# Minibinder designs against the Alphaproteobacteria filamentation induced by cAMP protein Fic

Target sequence: MREHGEWEAWLDFFLTGVADTANQAFDAATRIVDLFKEDRERITTESDRAGSALRIYDLFQQNPFLTANQLVQKTGLSTPTVNAALADLERFGIVEEITGRKRGRVFSYRRYLAILSEGTDPLPTTA

Starting binder: MLEALEPLAEVPDPEEARIALRVFRFRFDRRFVPPPDDDDDEDDEERAAIREVREIIEALFEAVDELA

Nothing here is tested at the bench: all structures and effects on binding are model predictions.

## 1. p.Ile19Leu and p.Arg30Glu

Both replacements fall in the binder's second helix, where Ile19 rests against target Ala29, Ile32 and Phe36, and Arg30 against target Thr120. The design underperforms the starting binder in silico.

Leu19 keeps its predecessor's partners and adds target Val33, while Glu30 still meets Thr120. These contacts do not explain the drop, though the charge reversal at position 30 could contribute.

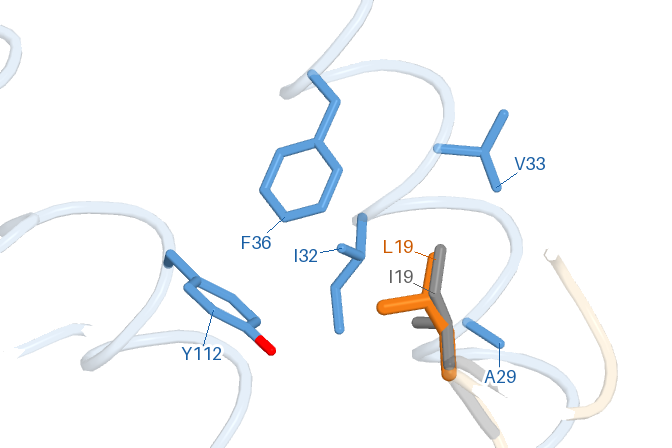
The p.Ile19Leu site with target Ala29, Ile32, Val33 and Phe36, showing the old side chain in gray, the new in orange and target residues in blue. Here and below, any dashes link polar atoms that lie close in one sampled model; a bond that most other predictions lack is treated as absent in the text.

## 2. p.Ala49Lys and p.Ile50Arg

In the binder's third helix, Ala49 touches target Trp10 and Phe14, and Ile50 also lies on Phe14. The modelled interaction gets weaker.

Lys49 now meets target His4 and Trp7, and Arg50 meets Trp7. Both leave Phe14, as does binder Met1. Long, charged side chains probably suit this aromatic patch poorly.

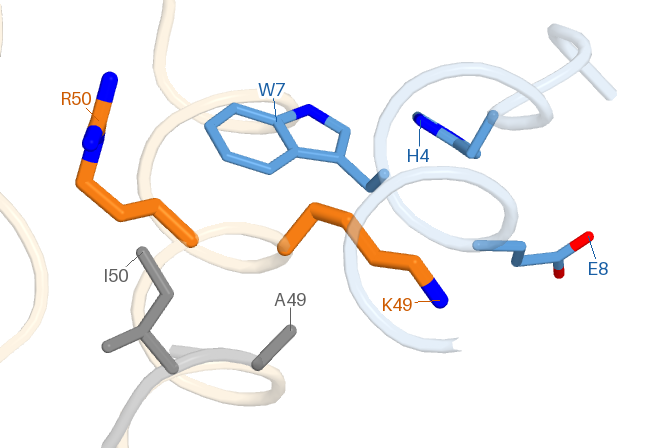
p.Ala49Lys and p.Ile50Arg near target His4, Trp7 and Glu8, with the old binder laid onto the new pose.

## 3. p.Arg22Glu and p.Arg31Lys

Binder Arg22 only grazes target Gln61, Gln62 and Tyr112. Arg31, also in helix 2, hydrogen-bonds to target Thr21, Gln24 and the Gly119 backbone. The pair is predicted to be neutral, and the starting binder remains the running best.

Glu22 stays peripheral. Lys31 retains the Thr21 bond and touches target Thr120, suggesting that another long, positive side chain can serve here.

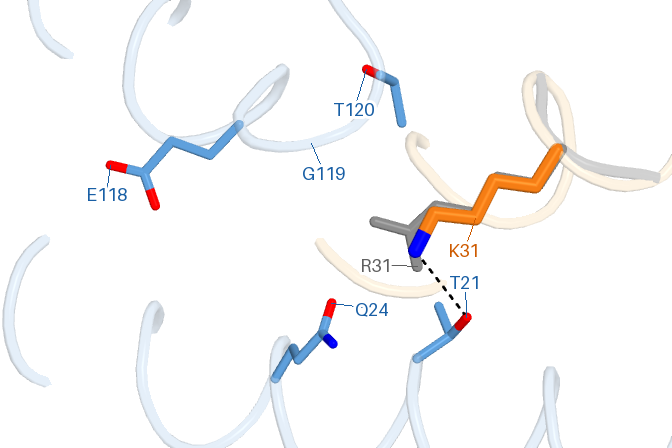
p.Arg31Lys beside target Thr21, Gln24, Gly119 and Thr120.

## 4. p.Leu5Val and p.Ile19Ser

Leu5, in the binder's first helix, covers target Val18, while Ile19 contacts target Ala29, Ile32 and Phe36. By the model, this design is less likely to bind.

Val5 hardly reaches Val18, and Ser19 loses Phe36. Thinner nonpolar coverage is a plausible cause at either site, with serine also placing a hydroxyl on a greasy surface.

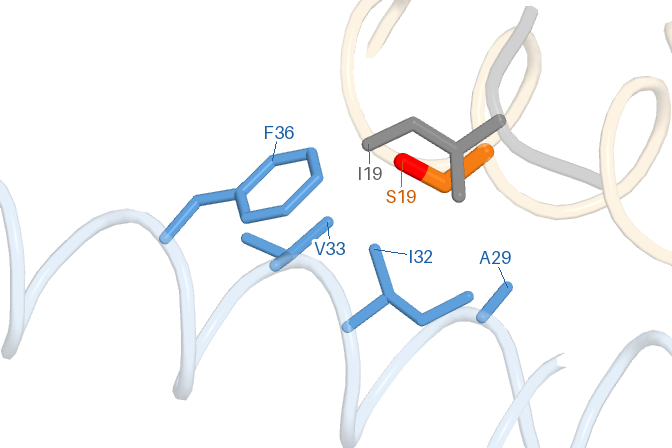
p.Ile19Ser facing target Ala29, Ile32, Val33 and Phe36.

## 5. p.Arg30Asn and p.Val53Leu

Binder Arg30 lies against target Thr120, and Val53, in helix 3, against target Phe14. Together the replacements are predicted to be strongly deleterious.

Asn30 keeps Thr120 and Leu53 adds target Val18, but binder Leu5 loses Val18 and Pro7 loses target Ala22. The larger leucine may crowd helix 1, although losing Arg30 could matter as much.

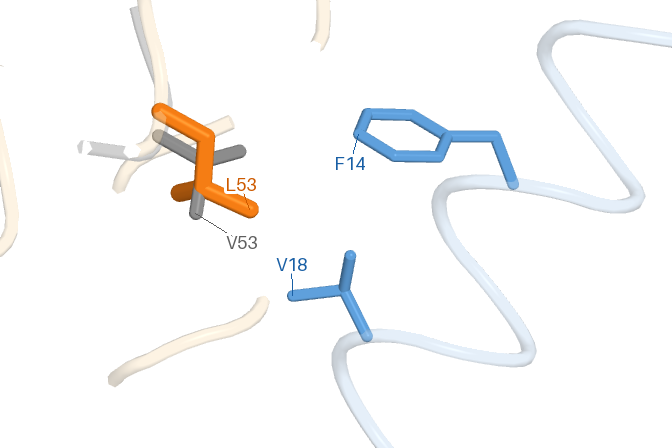
p.Val53Leu next to target Phe14 and Val18.

## 6. p.Arg22Lys and p.Glu42Asp

Binder Arg22 sits at the fringe of the interface. Glu42, in helix 3, touches target Arg2 and forms a backbone hydrogen bond with it. The modelled interaction is essentially unchanged, so neither replacement is kept.

Lys22 bonds to the backbone of target Gln62, while Asp42 only brushes target Met1 and Arg2. Both charges are preserved, and the small gain and loss may cancel.

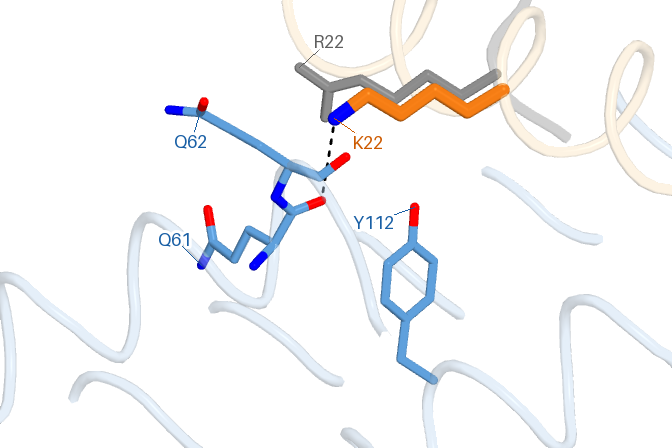
p.Arg22Lys near target Gln61, Gln62 and Tyr112.

## 7. p.Phe26Lys and p.Glu45Gln

Phe26, in binder helix 2, leans on target Leu116 and Ser117, and Glu45, in helix 3, on target Trp7. This design outperforms the starting binder in silico and becomes the running best, with both replacements carried forward.

Lys26 has no lasting target contact, Gln45 stays on Trp7, and binder Arg31 gains a bond to the target Gly17 backbone. The contacts give no clear explanation. Both replacements make the acidic binder less negative, which might suit a target that is also acidic.

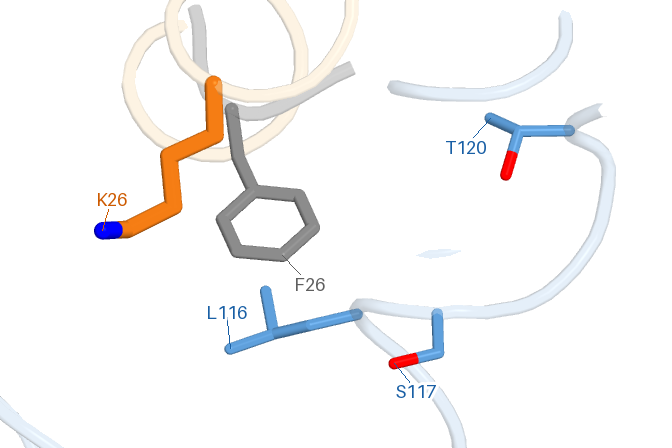
p.Phe26Lys beside target Leu116, Ser117 and Thr120.

## 8. p.Val11Arg and p.Glu42Arg

Val11, in the loop after binder helix 1, touches target Phe26. Glu42 contacts target Met1 and Arg2 and bonds to their backbone. The design is about as likely to bind, by the model, and the running best stands.

Arg11 keeps Phe26 and adds hydrogen bonds to its backbone and to target Thr30. Arg42 still touches Arg2 but forfeits the backbone bonds, possibly offsetting that gain.

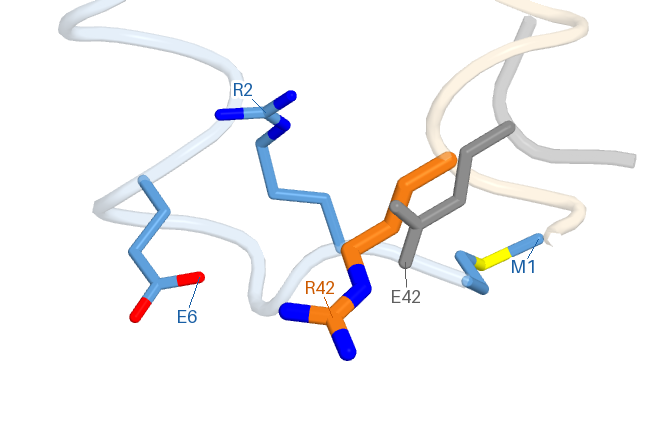
p.Glu42Arg with target Met1, Arg2 and Glu6.

## 9. p.Arg30His, p.Arg31Leu and p.Glu42Ala

In the running best, Arg30 has no persistent target partner. Arg31 forms a salt bridge with target Asp20 and hydrogen bonds with Thr21 and the Gly17 backbone, while Glu42 holds target Met1 and Arg2. The design underperforms badly in silico.

The model cannot place this binder reliably, so its new contacts are unknown. Leucine can supply none of Arg31's polar side-chain interactions, making it a reasonable suspect among the three changes.

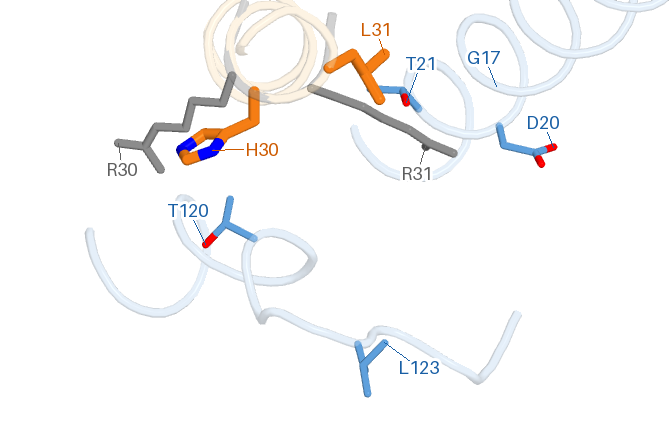
p.Arg31Leu and p.Arg30His with target Gly17, Asp20, Thr21 and Thr120.

## 10. p.Leu5Pro, p.Glu16Ile and p.Glu42Met

Binder Leu5 touches target Val18, and Glu42 target Met1 and Arg2. Glu16, in helix 2, lies along target Ala29 and Val33 and hydrogen-bonds to Thr30. The combination is predicted to be deleterious.

Pro5 and Met42 make no stable target contacts, and Ile16 retains only Val33. Binder Ala4 also loses its partners, consistent with proline disturbing helix 1, though all three sites give something up.

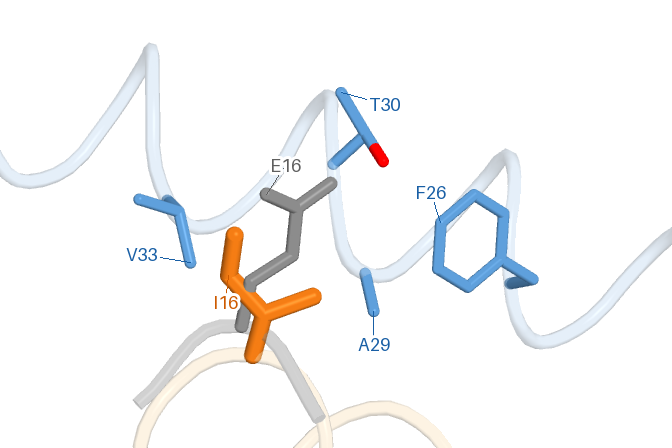
p.Glu16Ile opposite target Phe26, Ala29, Thr30 and Val33.

## 11. p.Ala4His and p.Glu46Trp

Ala4, in binder helix 1, nestles against target Val18 and Ala19. Glu46, in helix 3, touches target Trp10 and forms a salt bridge with Arg2. Binding is predicted to weaken relative to the running best.

His4 trades Val18 for target Leu15, and binder Leu5, Pro7 and Leu8 all lose contacts, as though the bulkier residue pushes the helix away. Trp46 keeps Trp10 but gains no partner in exchange for the salt bridge.

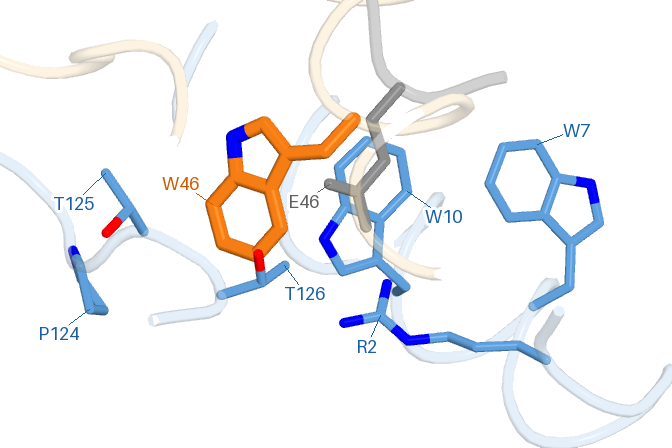
p.Glu46Trp near target Arg2, Trp7 and Trp10.

## 12. p.Glu16Leu, p.Arg22Thr and p.Glu42Ile

Binder Glu16 contacts target Ala29, Thr30 and Val33, Arg22 skims target Gln61 and Tyr112, and Glu42 bonds to the backbone of target Met1 and Arg2. The modelled interaction gets stronger, and all three replacements enter the new running best.

Leu16 gives up the Thr30 hydrogen bond but spans target Phe26, Ala29, Thr30 and Val33. Ile42 touches target Arg2 and Trp7, and Thr22 is free of the target. Broader nonpolar contact probably helps. Leucine covers more than isoleucine did at position 16, but its contribution is not isolated.

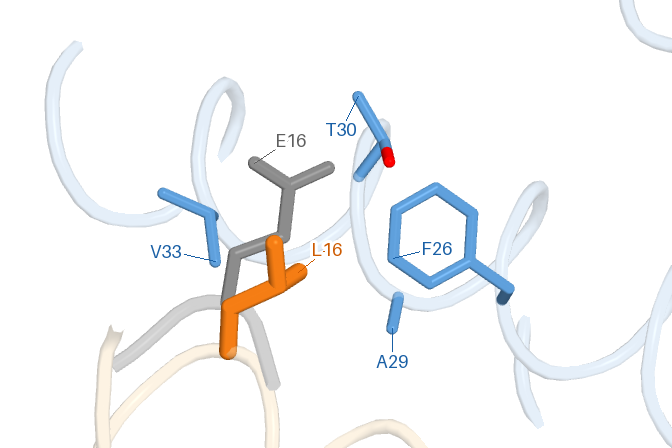
p.Glu16Leu against target Phe26, Ala29, Thr30 and Val33.

## 13. p.Ala4Asp and p.Lys26His

Binder Ala4 meets target Val18 and Ala19, and Lys26 touches target Leu116 in the current model. The design underperforms the running best in silico.

His26 preserves the Leu116 contact. Asp4 shifts from Val18 to target Leu15, as histidine did, and binder Pro7 loses target Ala22 and Asn23. Position 4 seems to have little room for a larger, polar side chain.

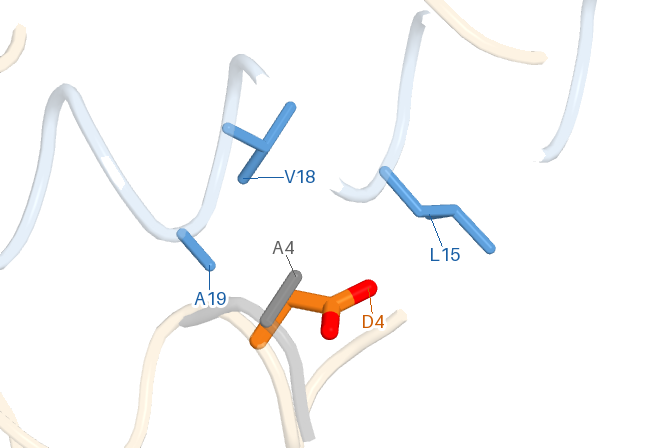
p.Ala4Asp beside target Leu15, Val18 and Ala19.

## 14. p.Pro7Lys and p.Phe32Leu

Pro7, in binder helix 1, sits on target Ala22 and Asn23. Phe32, in the loop after helix 2, covers target Phe14 and Gly17. These replacements make binding less likely, by the model.

Lys7 has no settled target contact. Leu32 keeps both partners and adds target Val18, but binder Met1 loses Phe14 and Ala4 loses Val18. A looser helix 1 could be responsible, as could the loss of a flat ring over the glycine.

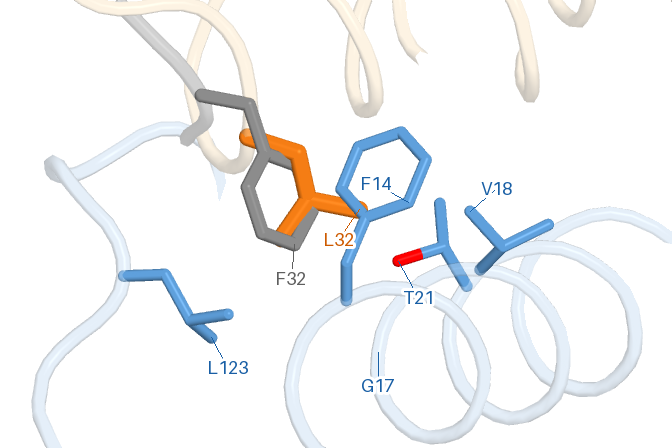
p.Phe32Leu with target Phe14, Gly17 and Val18.

## 15. p.Arg30Leu and p.Glu46Asp

Binder Arg30 has no regular target partner, while Glu46 rests on target Trp10. The predicted effect is severely deleterious.

No trustworthy binding arrangement emerges, leaving no new contacts to interpret. Aspartate may be too short for Trp10 and is a poorer helix former. However, every design replacing Arg30 has lost ground, so it may matter in ways its contacts do not reveal.

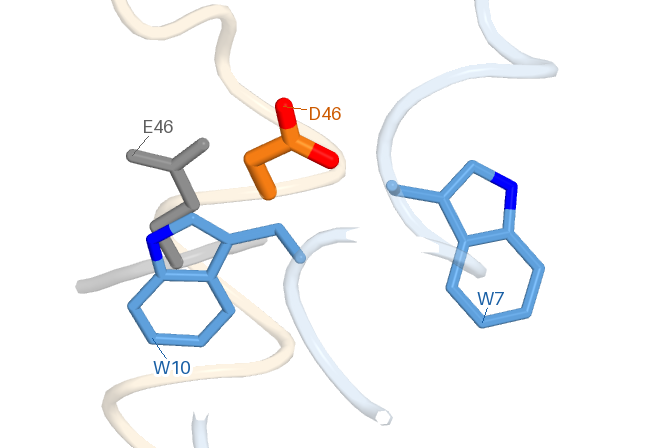
p.Glu46Asp near target Trp7 and Trp10.

## 16. p.Ile19Val and p.Glu46Met

Binder Ile19 contacts target Ala29, Ile32 and Phe36, and Glu46 contacts target Trp10. The pair is predicted to be beneficial, and both replacements join the running best.

Val19 exchanges Phe36 for target Val33, which binder Glu15 now also reaches. Met46 keeps Trp10 and adds target Met1. Valine remains nonpolar, unlike serine, and flexible methionine may fit beside Trp10 better than bulky tryptophan or short aspartate. Either could account for the gain.

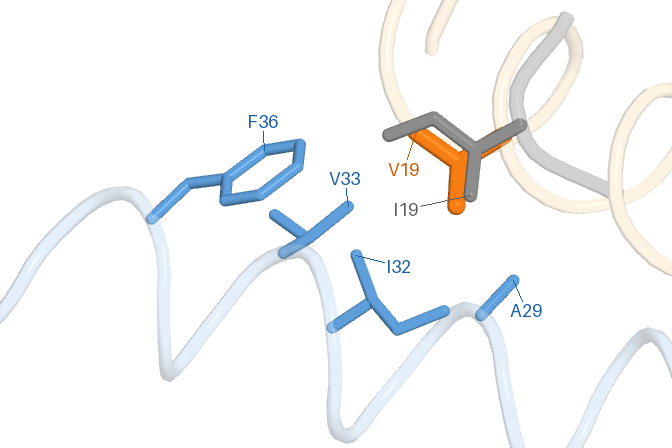
p.Ile19Val facing target Ala29, Ile32, Val33 and Phe36.

## 17. p.Leu16Glu and p.Arg31Gly

Binder Leu16 spans target Phe26, Ala29, Thr30 and Val33. Arg31 touches target Gly17 and Leu123, pairs with Asp20 and hydrogen-bonds to Thr21. The modelled interaction gets much weaker.

Glu16 recovers its Thr30 bond but loses Phe26, and Gly31 no longer engages the target. Earlier designs tolerated Glu16, so the loss of Arg31 is the likelier main cause, perhaps compounded by glycine loosening the helix.

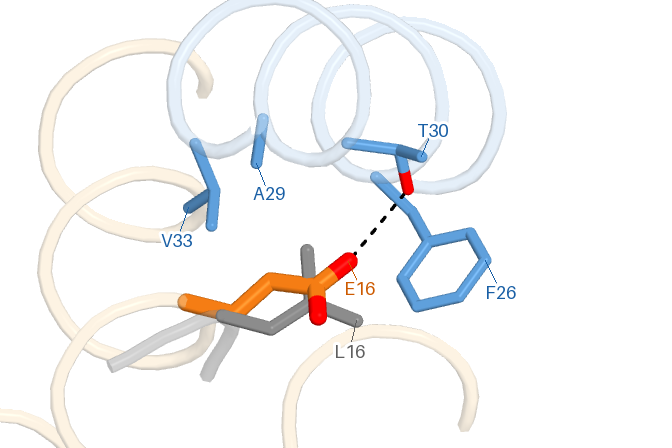
p.Leu16Glu opposite target Phe26, Ala29, Thr30 and Val33.

## The overall best

Design 16 far outperforms the starting binder in silico, with a confidently predicted interface. It carries p.Glu16Leu, p.Ile19Val, p.Arg22Thr, p.Phe26Lys, p.Glu42Ile, p.Glu45Gln and p.Glu46Met.

Final binder: MLEALEPLAEVPDPELARVALTVFRKRFDRRFVPPPDDDDDIDDQMRAAIREVREIIEALFEAVDELA

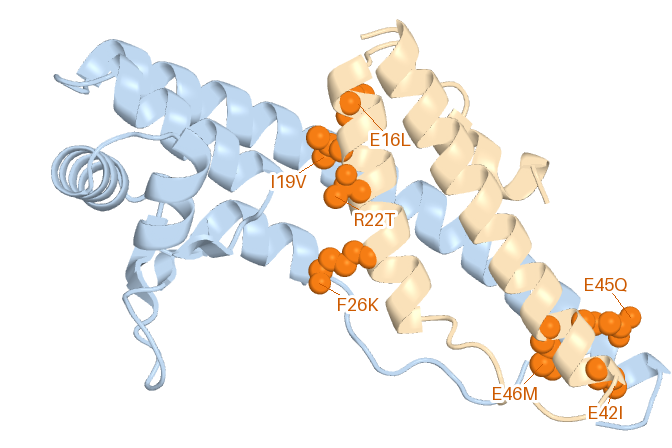
The final complex, with the target pale blue, the binder pale orange and side chains that differ from the start as orange spheres.

## What the target wants from a binder

Since replacements always come in groups, preferences at single positions are inferences. The predictions favor nonpolar coverage of the target's helical face from Trp10 to Val33. Binder Phe28, Phe32, Ala49, Ile50 and Val53 surround target Phe14, while Ala4, Leu5, Pro7 and Phe24 cover the stretch from target Val18 to Ala22. Further along, leucine at binder position 16 and valine at 19 suit the patch around target Ala29 and Val33. Uncharged side chains at 42, 45 and 46 are favored near target Met1, Trp7 and Trp10.

The main polar anchor is binder position 31, where the predictions favor a long, positive side chain reaching target Thr21 and, with arginine, Asp20. Arg30 appears worth keeping despite its sparse contacts, whereas position 22 tolerates varied residues.

The predictions argue against larger or charged residues at binder position 4, valine or proline at 5, serine at 19, charges at 49 and 50, and leucine or glycine at 31. An added contact offers little predicted benefit when helix 1 loses its hold in exchange.